A lysine on one strand of the target, a DUF1330 domain-containing protein from Campylobacterales, puts a positive charge at the edge of a largely hydrophobic site between a helix and a sheet. The binder is a 126-residue nanobody, numbered sequentially along its chain rather than by an antibody scheme. All structures and binding effects here are computed, and none is measured.

Target sequence: MEKYTVVIEGTFNDNKMQSEEFAQYSKRSNANGEAHGGIVKNKFMIEGNLTQSNTPHFVILIEFPSKDAAKKAFSSEEYLSIIYLRDIIFKDVKILLPK

Starting binder sequence: QVQLVESGGGLVQAGGSLRLSCAASGRTSIANLYGWFRQAQGKEREFVATIDWLAGITYYTNSVKGRFTISRDDATNTVYLQMNSLKPEDTAIYYCAAKQSWFFAPGTETEDYDYWGQGTQVTVSS

Here is the predicted structure of the unmutated complex.
Amino acid sequence: MEKYTVVIEGTFNDNKMQSEEFAQYSKRSNANGEAHGGIVKNKFMIEGNLTQSNTPHFVILIEFPSKDAAKKAFSSEEYLSIIYLRDIIFKDVKILLPK
Amino acid sequence: QVQLVESGGGLVQAGGSLRLSCAASGRTSIANLYGWFRQAQGKEREFVATIDWLAGITYYTNSVKGRFTISRDDATNTVYLQMNSLKPEDTAIYYCAAKQSWFFAPGTETEDYDYWGQGTQVTVSS
Repeated sequence: MEKYTVVIEGTFNDNKMQSEEFAQYSKRSNANGEAHGGIVKNKFMIEGNLTQSNTPHFVILIEFPSKDAAKKAFSSEEYLSIIYLRDIIFKDVKILLPK
Repeated sequence: QVQLVESGGGLVQAGGSLRLSCAASGRTSIANLYGWFRQAQGKEREFVATIDWLAGITYYTNSVKGRFTISRDDATNTVYLQMNSLKPEDTAIYYCAAKQSWFFAPGTETEDYDYWGQGTQVTVSS
């Protein structure tokens, strides 16, 4: 099976980057993703946008052992149990499946 | 599994400098956040400095800002702690720690880390 990279981009709600909700989401989503073989390959705090359009605050690249492993990571019971935290933390978040 | 080995500790006079090294080996692709912690006799292990390798972000505890610098050498998979203007209160065992960090939390708690070195003693005499 070929390794598969998921792209996560998002924007925080005001003052949520230092919040307890973000700390818990980060810890639990990281542990859940690792349990499915996820390895962070790159991450960026975004400083600006050369086209002056909507700009995410961050972009994260996570590699999984397969596309199926990636899909399972984001549909697991543990992940579903923390979606309410995600909705509190982020103004906008996308978990993107590249071709 | 990631293995961490610290070195560079020793005895130094107050006002002096030391450079600690943390050599990482094993499955290092899963470790992108590294930290230095220290434990003085009779105290809890406390955060000193962290470096997020992928984000290029560093954090320091207040008592070491301006005196200590954390850095990494990609070629040797080694994390350094340059300690300048050392004080007797810097005396401690210094530990290197590592984890995989997907987001941008600074990793200032001991419970955040999965891999630990055995420590290296730093003793600062007055």

That lysine, target Lys43, starts in a salt bridge with binder Asp52 in CDR2 and is hydrogen-bonded to binder Ser101 and Phe103 in CDR3, the loop that supplies most of the contacts. Each round mutates the running best, initially this starting design.

## Round 1: positions 57 and 102

Binding is evaluated for p.Ile57Gly with p.Trp102Ser, which together are predicted to hurt it greatly. The variant cannot be placed reliably. Binder Trp102 in CDR3 lies among target Asn30, Gly33, Gly38, Val40, Ile62 and Phe64, whereas Ile57 in CDR2 only grazes target Met45. Losing the large ring is the likelier cause, though the mutations are not separated. Both are dropped.

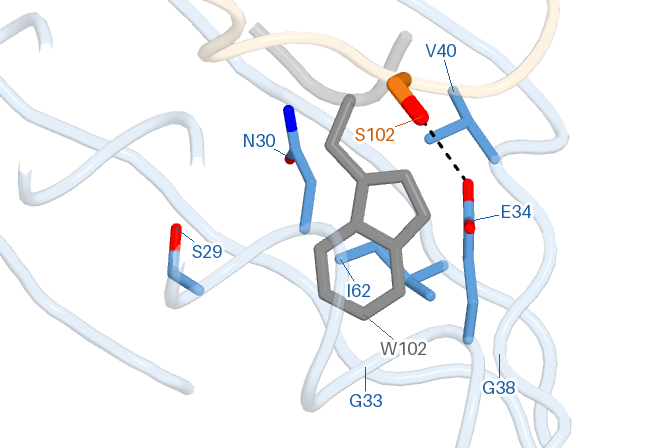
The p.Trp102Ser site near target Asn30, Val40 and Ile62, with the old side chain gray, the new one orange and target residues blue. Throughout, dashed lines are the polar contacts of just the one model drawn; only those that persist from model to model count as bonds in the text.

## Round 2: positions 55 and 104

The p.Ala55Leu, p.Phe104Thr variant is predicted to engage the target far less strongly than the running best. No dependable binding mode emerges. Binder Ala55 in CDR2 rests against target Lys43, and Phe104 in CDR3 covers target Lys43, Phe44, Met45, Phe58 and Ile60. A small, polar threonine may leave that sheet surface bare, or leucine may crowd the lysine. Neither is kept.

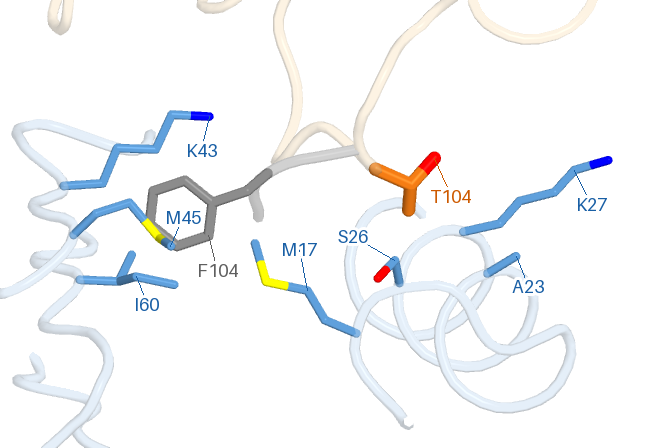
p.Phe104Thr overlaid on the earlier pose, with target Lys43, Met45 and Ile60.

## Round 3: position 104

Predicted affinity class for p.Phe104Arg: severely compromised. Again the complex is too uncertain to read. This mutation stands alone, so the loss belongs to position 104. Arginine probably brings a positive charge onto a hydrophobic patch, right beside target Lys43. Binder Phe104 stays.

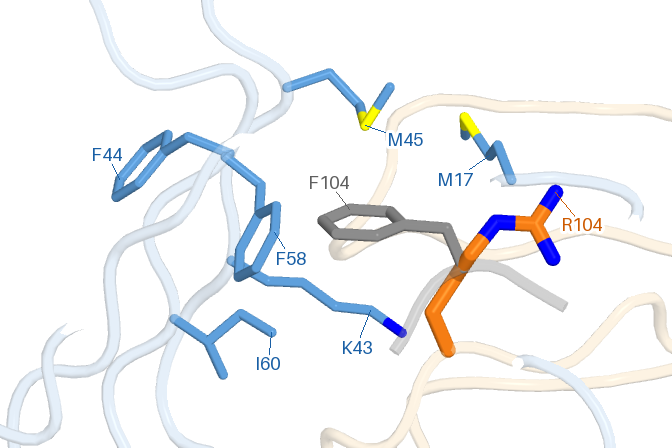
p.Phe104Arg superimposed on the earlier pose, with target Lys43, Phe44, Met45, Phe58 and Ile60.

## Round 4: positions 52 and 54

The computed binding call for p.Asp52Gln with p.Leu54Phe is a large loss. No trustworthy arrangement is found. Neutral glutamine cannot reproduce the salt bridge from binder Asp52 to target Lys43, while phenylalanine adds bulk where Leu54, also in CDR2, meets target Val40, Lys41 and Lys43. Either could matter, and both are discarded.

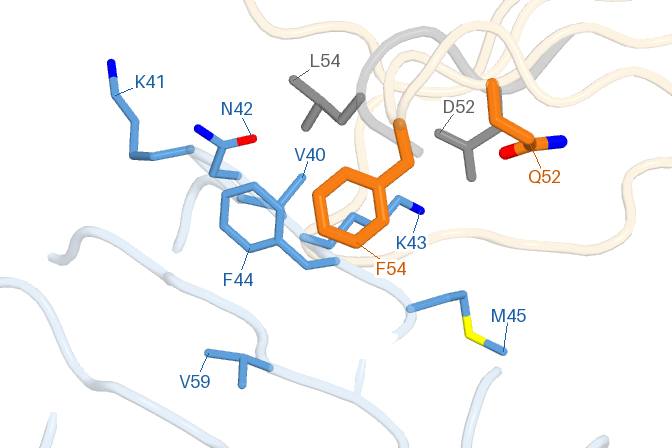
p.Leu54Phe and p.Asp52Gln placed on the earlier pose, beside target Val40, Lys41, Asn42 and Lys43.

## Round 5: positions 54 and 103

Taken together, p.Leu54Tyr and p.Phe103Ile are predicted to hurt binding. Binder Tyr54 adds contact with target Asn42 and hydrogen bonds to the backbone of target Val40 and Lys41. Binder Ile103 keeps the backbone bond to target Lys43 and still touches target Phe22 and Ser26, but gives up Tyr25, Phe58 and Ile60. The shorter reach between helix and sheet plausibly outweighs the new bonds. The starting design stands.

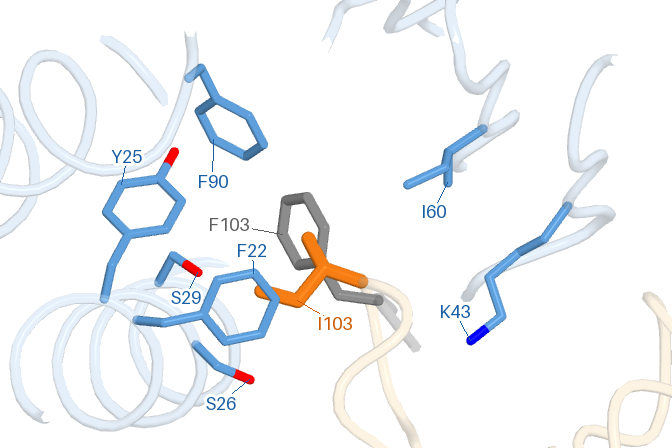
p.Phe103Ile among target Phe22, Tyr25, Ser26 and Ile60.

## Round 6: positions 54 and 105

The p.Leu54Phe, p.Ala105Leu variant is modelled as engaging the target more strongly than the running best. Binder Phe54 keeps leucine's contacts and adds target Asn42. In CDR3, where Ala105 has no lasting contact, Leu105 reaches target Phe22, Ala23, Ser26 and Lys27 on the helix. The added packing may explain the gain, even though binder Ser101 loses its side-chain hydrogen bond to target Lys43.

Both mutations are carried forward. Since Phe54 is accepted here, suspicion for round 4 shifts toward the lost Asp52.

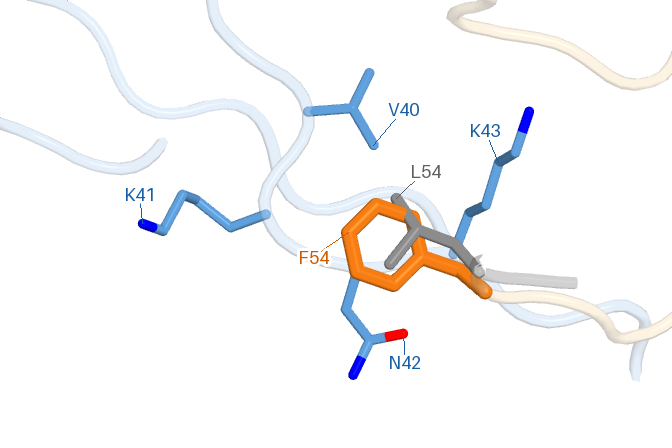
p.Leu54Phe alongside target Val40, Lys41, Asn42 and Lys43.

## Round 7: positions 54 and 101

Predicted affinity class for p.Phe54Tyr with p.Ser101Gly: severely compromised. Binder Tyr54 touches only target Lys43, without the backbone bonds it makes in round 5. Binder Gly101 loses serine's backbone hydrogen bond to that lysine, and binder Gln100 separates from target Glu34. A more flexible CDR3 could be responsible, but the tyrosine may contribute. Both are set aside.

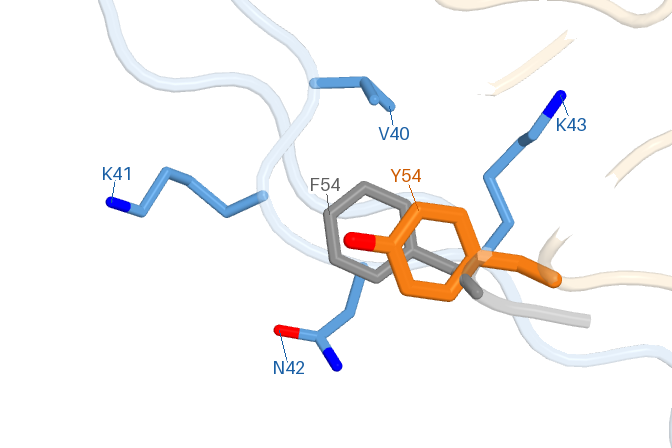
p.Phe54Tyr with the target stretch from Val40 to Lys43.

## Round 8: position 101

The predicted binding call for p.Ser101Ala is a large loss. Like glycine, alanine loses the backbone bond to target Lys43 and merely brushes target Asn30, Val40 and Lys43. Binder Leu105 also leaves target Phe22 and Ala23. Because the serine's side-chain bond to the target is already absent from the running best, its hydroxyl may instead help shape the loop. Ser101 is retained.

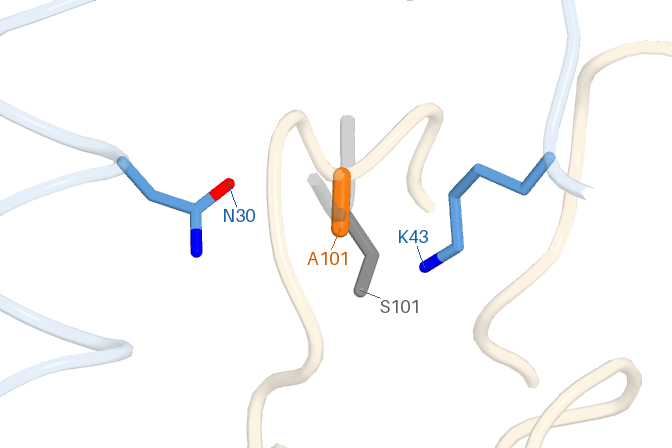
p.Ser101Ala with target Asn30 and Lys43.

## Round 9: positions 107 and 111

Binding is evaluated for p.Gly107Tyr with p.Glu111Asp, both in CDR3, and the pair is predicted to help. Binder Tyr107 lies against target Lys27, where glycine makes no regular contact. An aromatic ring suits the hydrocarbon stem of a lysine, which may account for the gain. Position 111 has no persistent target contact before or after, so its share is unknown. Both join the running best.

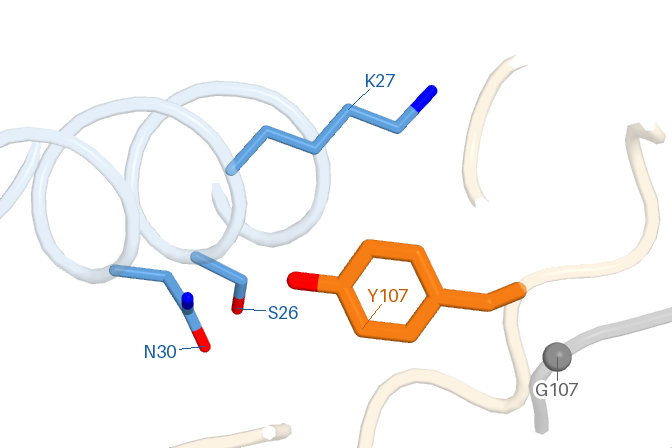
p.Gly107Tyr near target Ser26, Lys27 and Asn30.

## Round 10: positions 103 and 104

The p.Phe103Ile, p.Phe104Leu variant is expected to engage the target much less strongly than the running best. Binder Ile103 loses target Tyr25, Phe58, Ile60 and Phe90, and Leu104 keeps only target Lys43 and Met45. Neither now covers target Phe58 or Ile60, which suggests that hydrophobicity without enough reach is insufficient. Both phenylalanines remain.

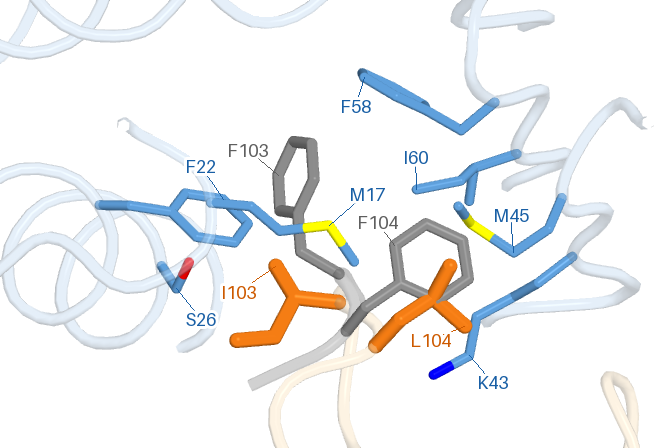
p.Phe103Ile and p.Phe104Leu with target Phe22, Lys43, Met45, Phe58 and Ile60.

## Round 11: positions 103 and 107

Computed affinity class for p.Phe103His with p.Tyr107Pro: severely compromised. The variant's position on the target is unresolved. Histidine puts a polar ring where binder Phe103 sits among target Phe22, Tyr25, Phe58 and Phe90. Proline removes the ring that covers target Lys27 and restricts the backbone. Either could do harm, and neither is adopted.

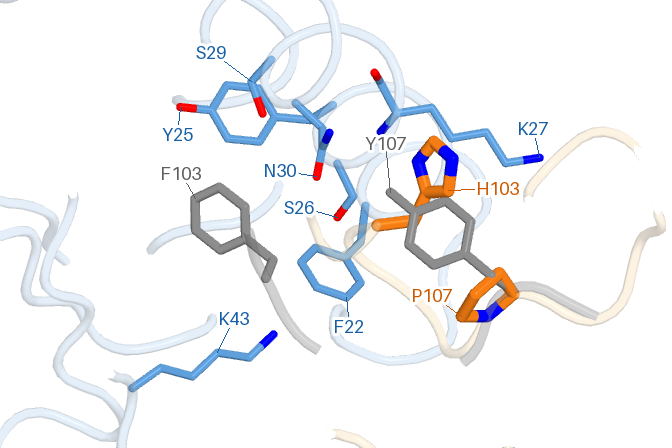
p.Phe103His and p.Tyr107Pro laid over the earlier pose, with target Phe22, Tyr25, Lys27 and Lys43.

## Round 12: positions 103 and 104

The predicted binding call for p.Phe103Tyr with p.Phe104Met is essentially no change. Binder Tyr103 reproduces phenylalanine's contacts. Binder Met104 lets go of target Lys43 and Phe44 but holds Met45, Phe58 and Ile60, and binder Trp102 picks up target Phe74. In contrast to round 10, target Phe58 and Ile60 stay covered, which may be why the pair is tolerated. The running best is unchanged.

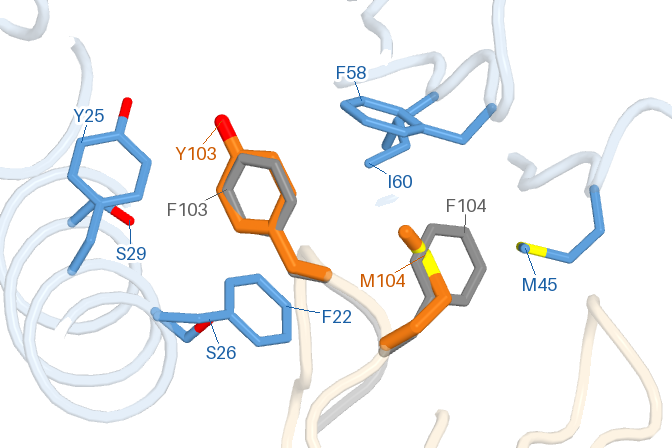
p.Phe103Tyr and p.Phe104Met with target Phe22, Tyr25, Met45, Phe58 and Ile60.

## Round 13: position 102

Evaluated on its own, p.Trp102Phe is predicted to help binding. Binder Phe102 keeps the backbone hydrogen bond to target Asn30 and most of tryptophan's packing, trading target Phe64 for Glu34. Binder Gln100 loses packing against target Glu34 and Ile39. The smaller ring may fit more comfortably between helix and sheet, though the contacts alone do not explain the gain. Phe102 is carried forward.

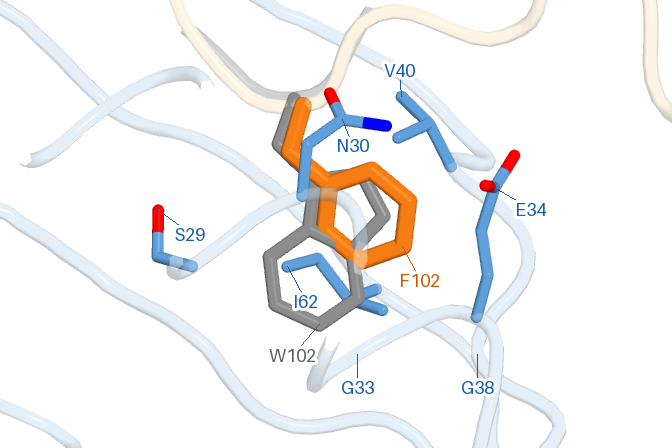
p.Trp102Phe surrounded by target Asn30, Gly33, Glu34, Val40 and Ile62.

## Round 14: position 103

The p.Phe103Pro variant is predicted to engage the target far less strongly than the running best. Binder Pro103 only skims target Asn30. The packing against target Phe22, Tyr25, Phe58, Ile60 and Phe90 disappears, as does the backbone bond to target Lys43. Proline probably both empties the pocket and distorts the loop. Phe103 stays.

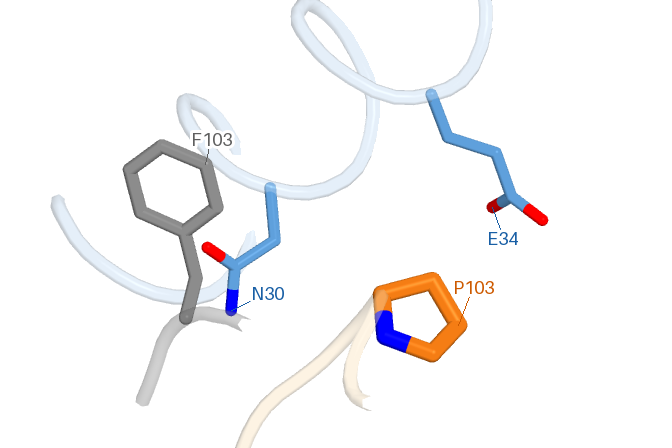
p.Phe103Pro with target Asn30 and Glu34, the old binder overlaid on the new pose.

## Round 15: positions 30 and 107

Predicted affinity class for p.Ile30Arg with p.Tyr107Leu: compromised. In CDR1, binder Arg30 touches target Ile39 just as isoleucine does. Binder Leu107 makes no sustained contact, and Leu105 also comes away from target Lys27. Uncovering that lysine is a plausible cause, although a cost from the arginine is not excluded. Both are dropped.

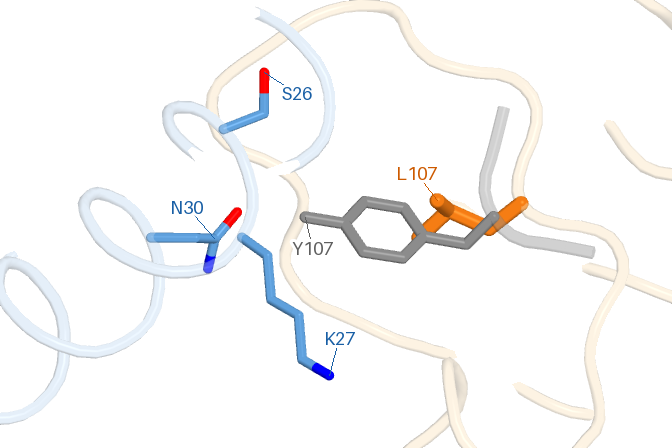
p.Tyr107Leu near target Ser26, Lys27 and Asn30.

## Round 16: position 104

The computed binding call for p.Phe104Lys is a large loss. No credible complex results. Lysine is long and flexible like the methionine tolerated in round 12, but it is charged like the arginine of round 3. The comparison suggests that the patch formed by target Met45, Phe58 and Ile60 rejects a positive charge. Binder Phe104 is kept.

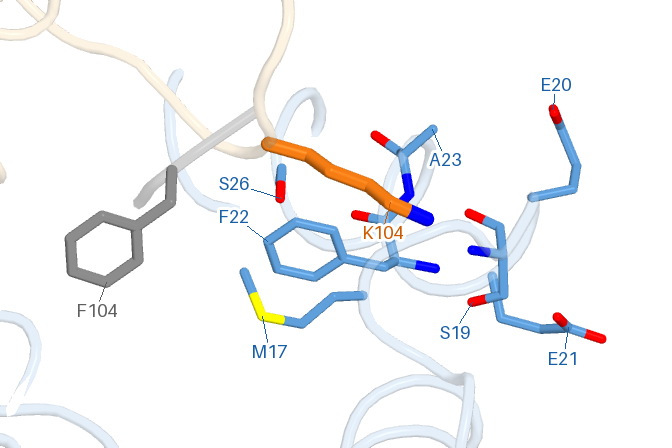
p.Phe104Lys set onto the earlier pose, with target Met17, Phe22, Ala23 and Ser26.

## Round 17: positions 54 and 102

Binding is evaluated for p.Phe54Arg with p.Phe102Val, which together are predicted to hurt it badly. Binder Arg54 hydrogen-bonds to the backbone of target Lys41 but packs only against Lys43, bringing like charges close. Binder Val102 gains target Ile60 while losing Gly33, Glu34 and Gly38. Repulsion and an underfilled pocket may both contribute. Neither mutation is taken up.

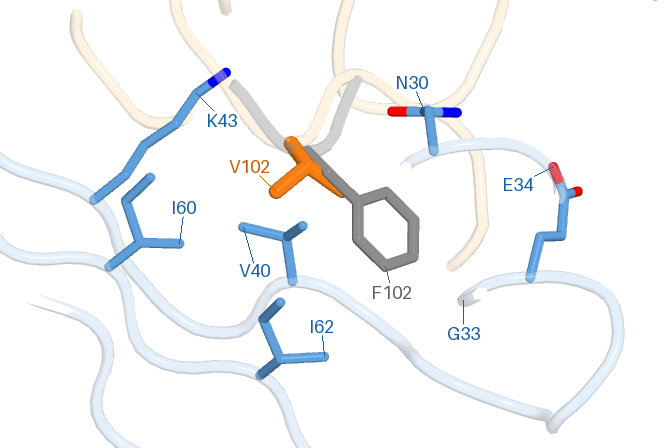
p.Phe102Val with target Asn30, Gly33, Val40, Ile60 and Ile62.

## Round 18: positions 102 and 107

The p.Phe102His, p.Tyr107Ile variant is modelled as engaging the target much less strongly than the running best. Binder His102 adds a hydrogen bond to target Asn30 but loses Glu34 and Gly38, and its polar ring may suit target Val40 and Ile62 poorly. Binder Ile107 loses its hold on target Lys27, while Leu105 leaves target Ser26 and Lys27. The loss cannot be divided between the mutations, and both are discarded.

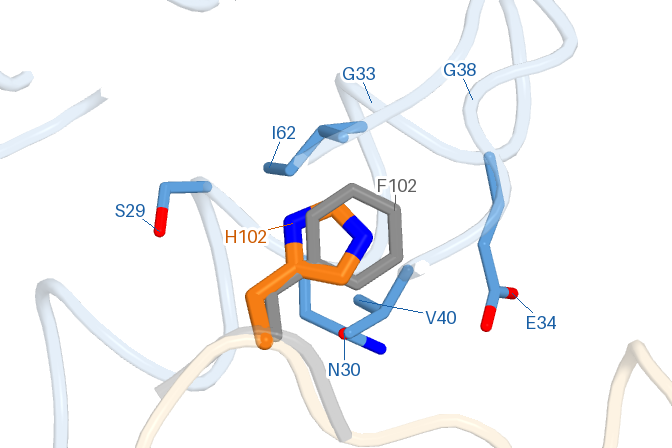
p.Phe102His amid target Asn30, Gly33, Val40 and Ile62.

## What the target wants

The best design overall comes from round 13 and carries p.Leu54Phe, p.Trp102Phe, p.Ala105Leu, p.Gly107Tyr and p.Glu111Asp. It is predicted to bind far better than the start, with a confidently modelled interface.

Final binder sequence: QVQLVESGGGLVQAGGSLRLSCAASGRTSIANLYGWFRQAQGKEREFVATIDWFAGITYYTNSVKGRFTISRDDATNTVYLQMNSLKPEDTAIYYCAAKQSFFFLPYTETDDYDYWGQGTQVTVSS

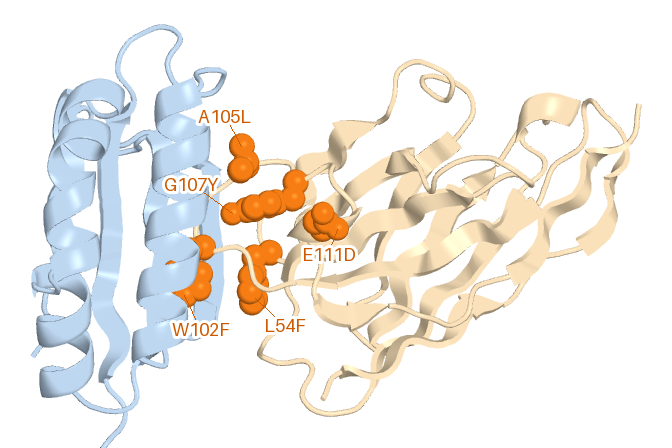
The whole final complex, with the target pale blue, the binder pale orange and the side chains that differ from the start as orange spheres.

The predictions favor a hydrophobic run in CDR3 that spans the target's helix and sheet. Binder position 102 does best with phenylalanine, against target Gly33, Val40 and Ile62. Position 103 favors a large aromatic ring reaching target Phe22, Tyr25, Phe58, Ile60 and Phe90, and position 104 an uncharged side chain that covers target Met45, Phe58 and Ile60. Phenylalanine serves at both, with Tyr103 and Met104 tolerated as a pair.

Around this core, the predictions favor binder Leu105 and Tyr107 along the helix toward target Lys27, and Phe54 along the strand, though each arrives with a second mutation. They also favor keeping binder Ser101 and, less certainly, Asp52 as partners for target Lys43. Binder Gln100 hydrogen-bonds to target Asn30, Glu34, Gly38 and Val40 but is never varied.

The clearest things to avoid are a positive charge at binder position 104, proline at 103 and alanine at 101. Paired mutations also argue against small or polar replacements for the core rings, and in those variants an extra hydrogen bond does not rescue predicted binding once packing is lost.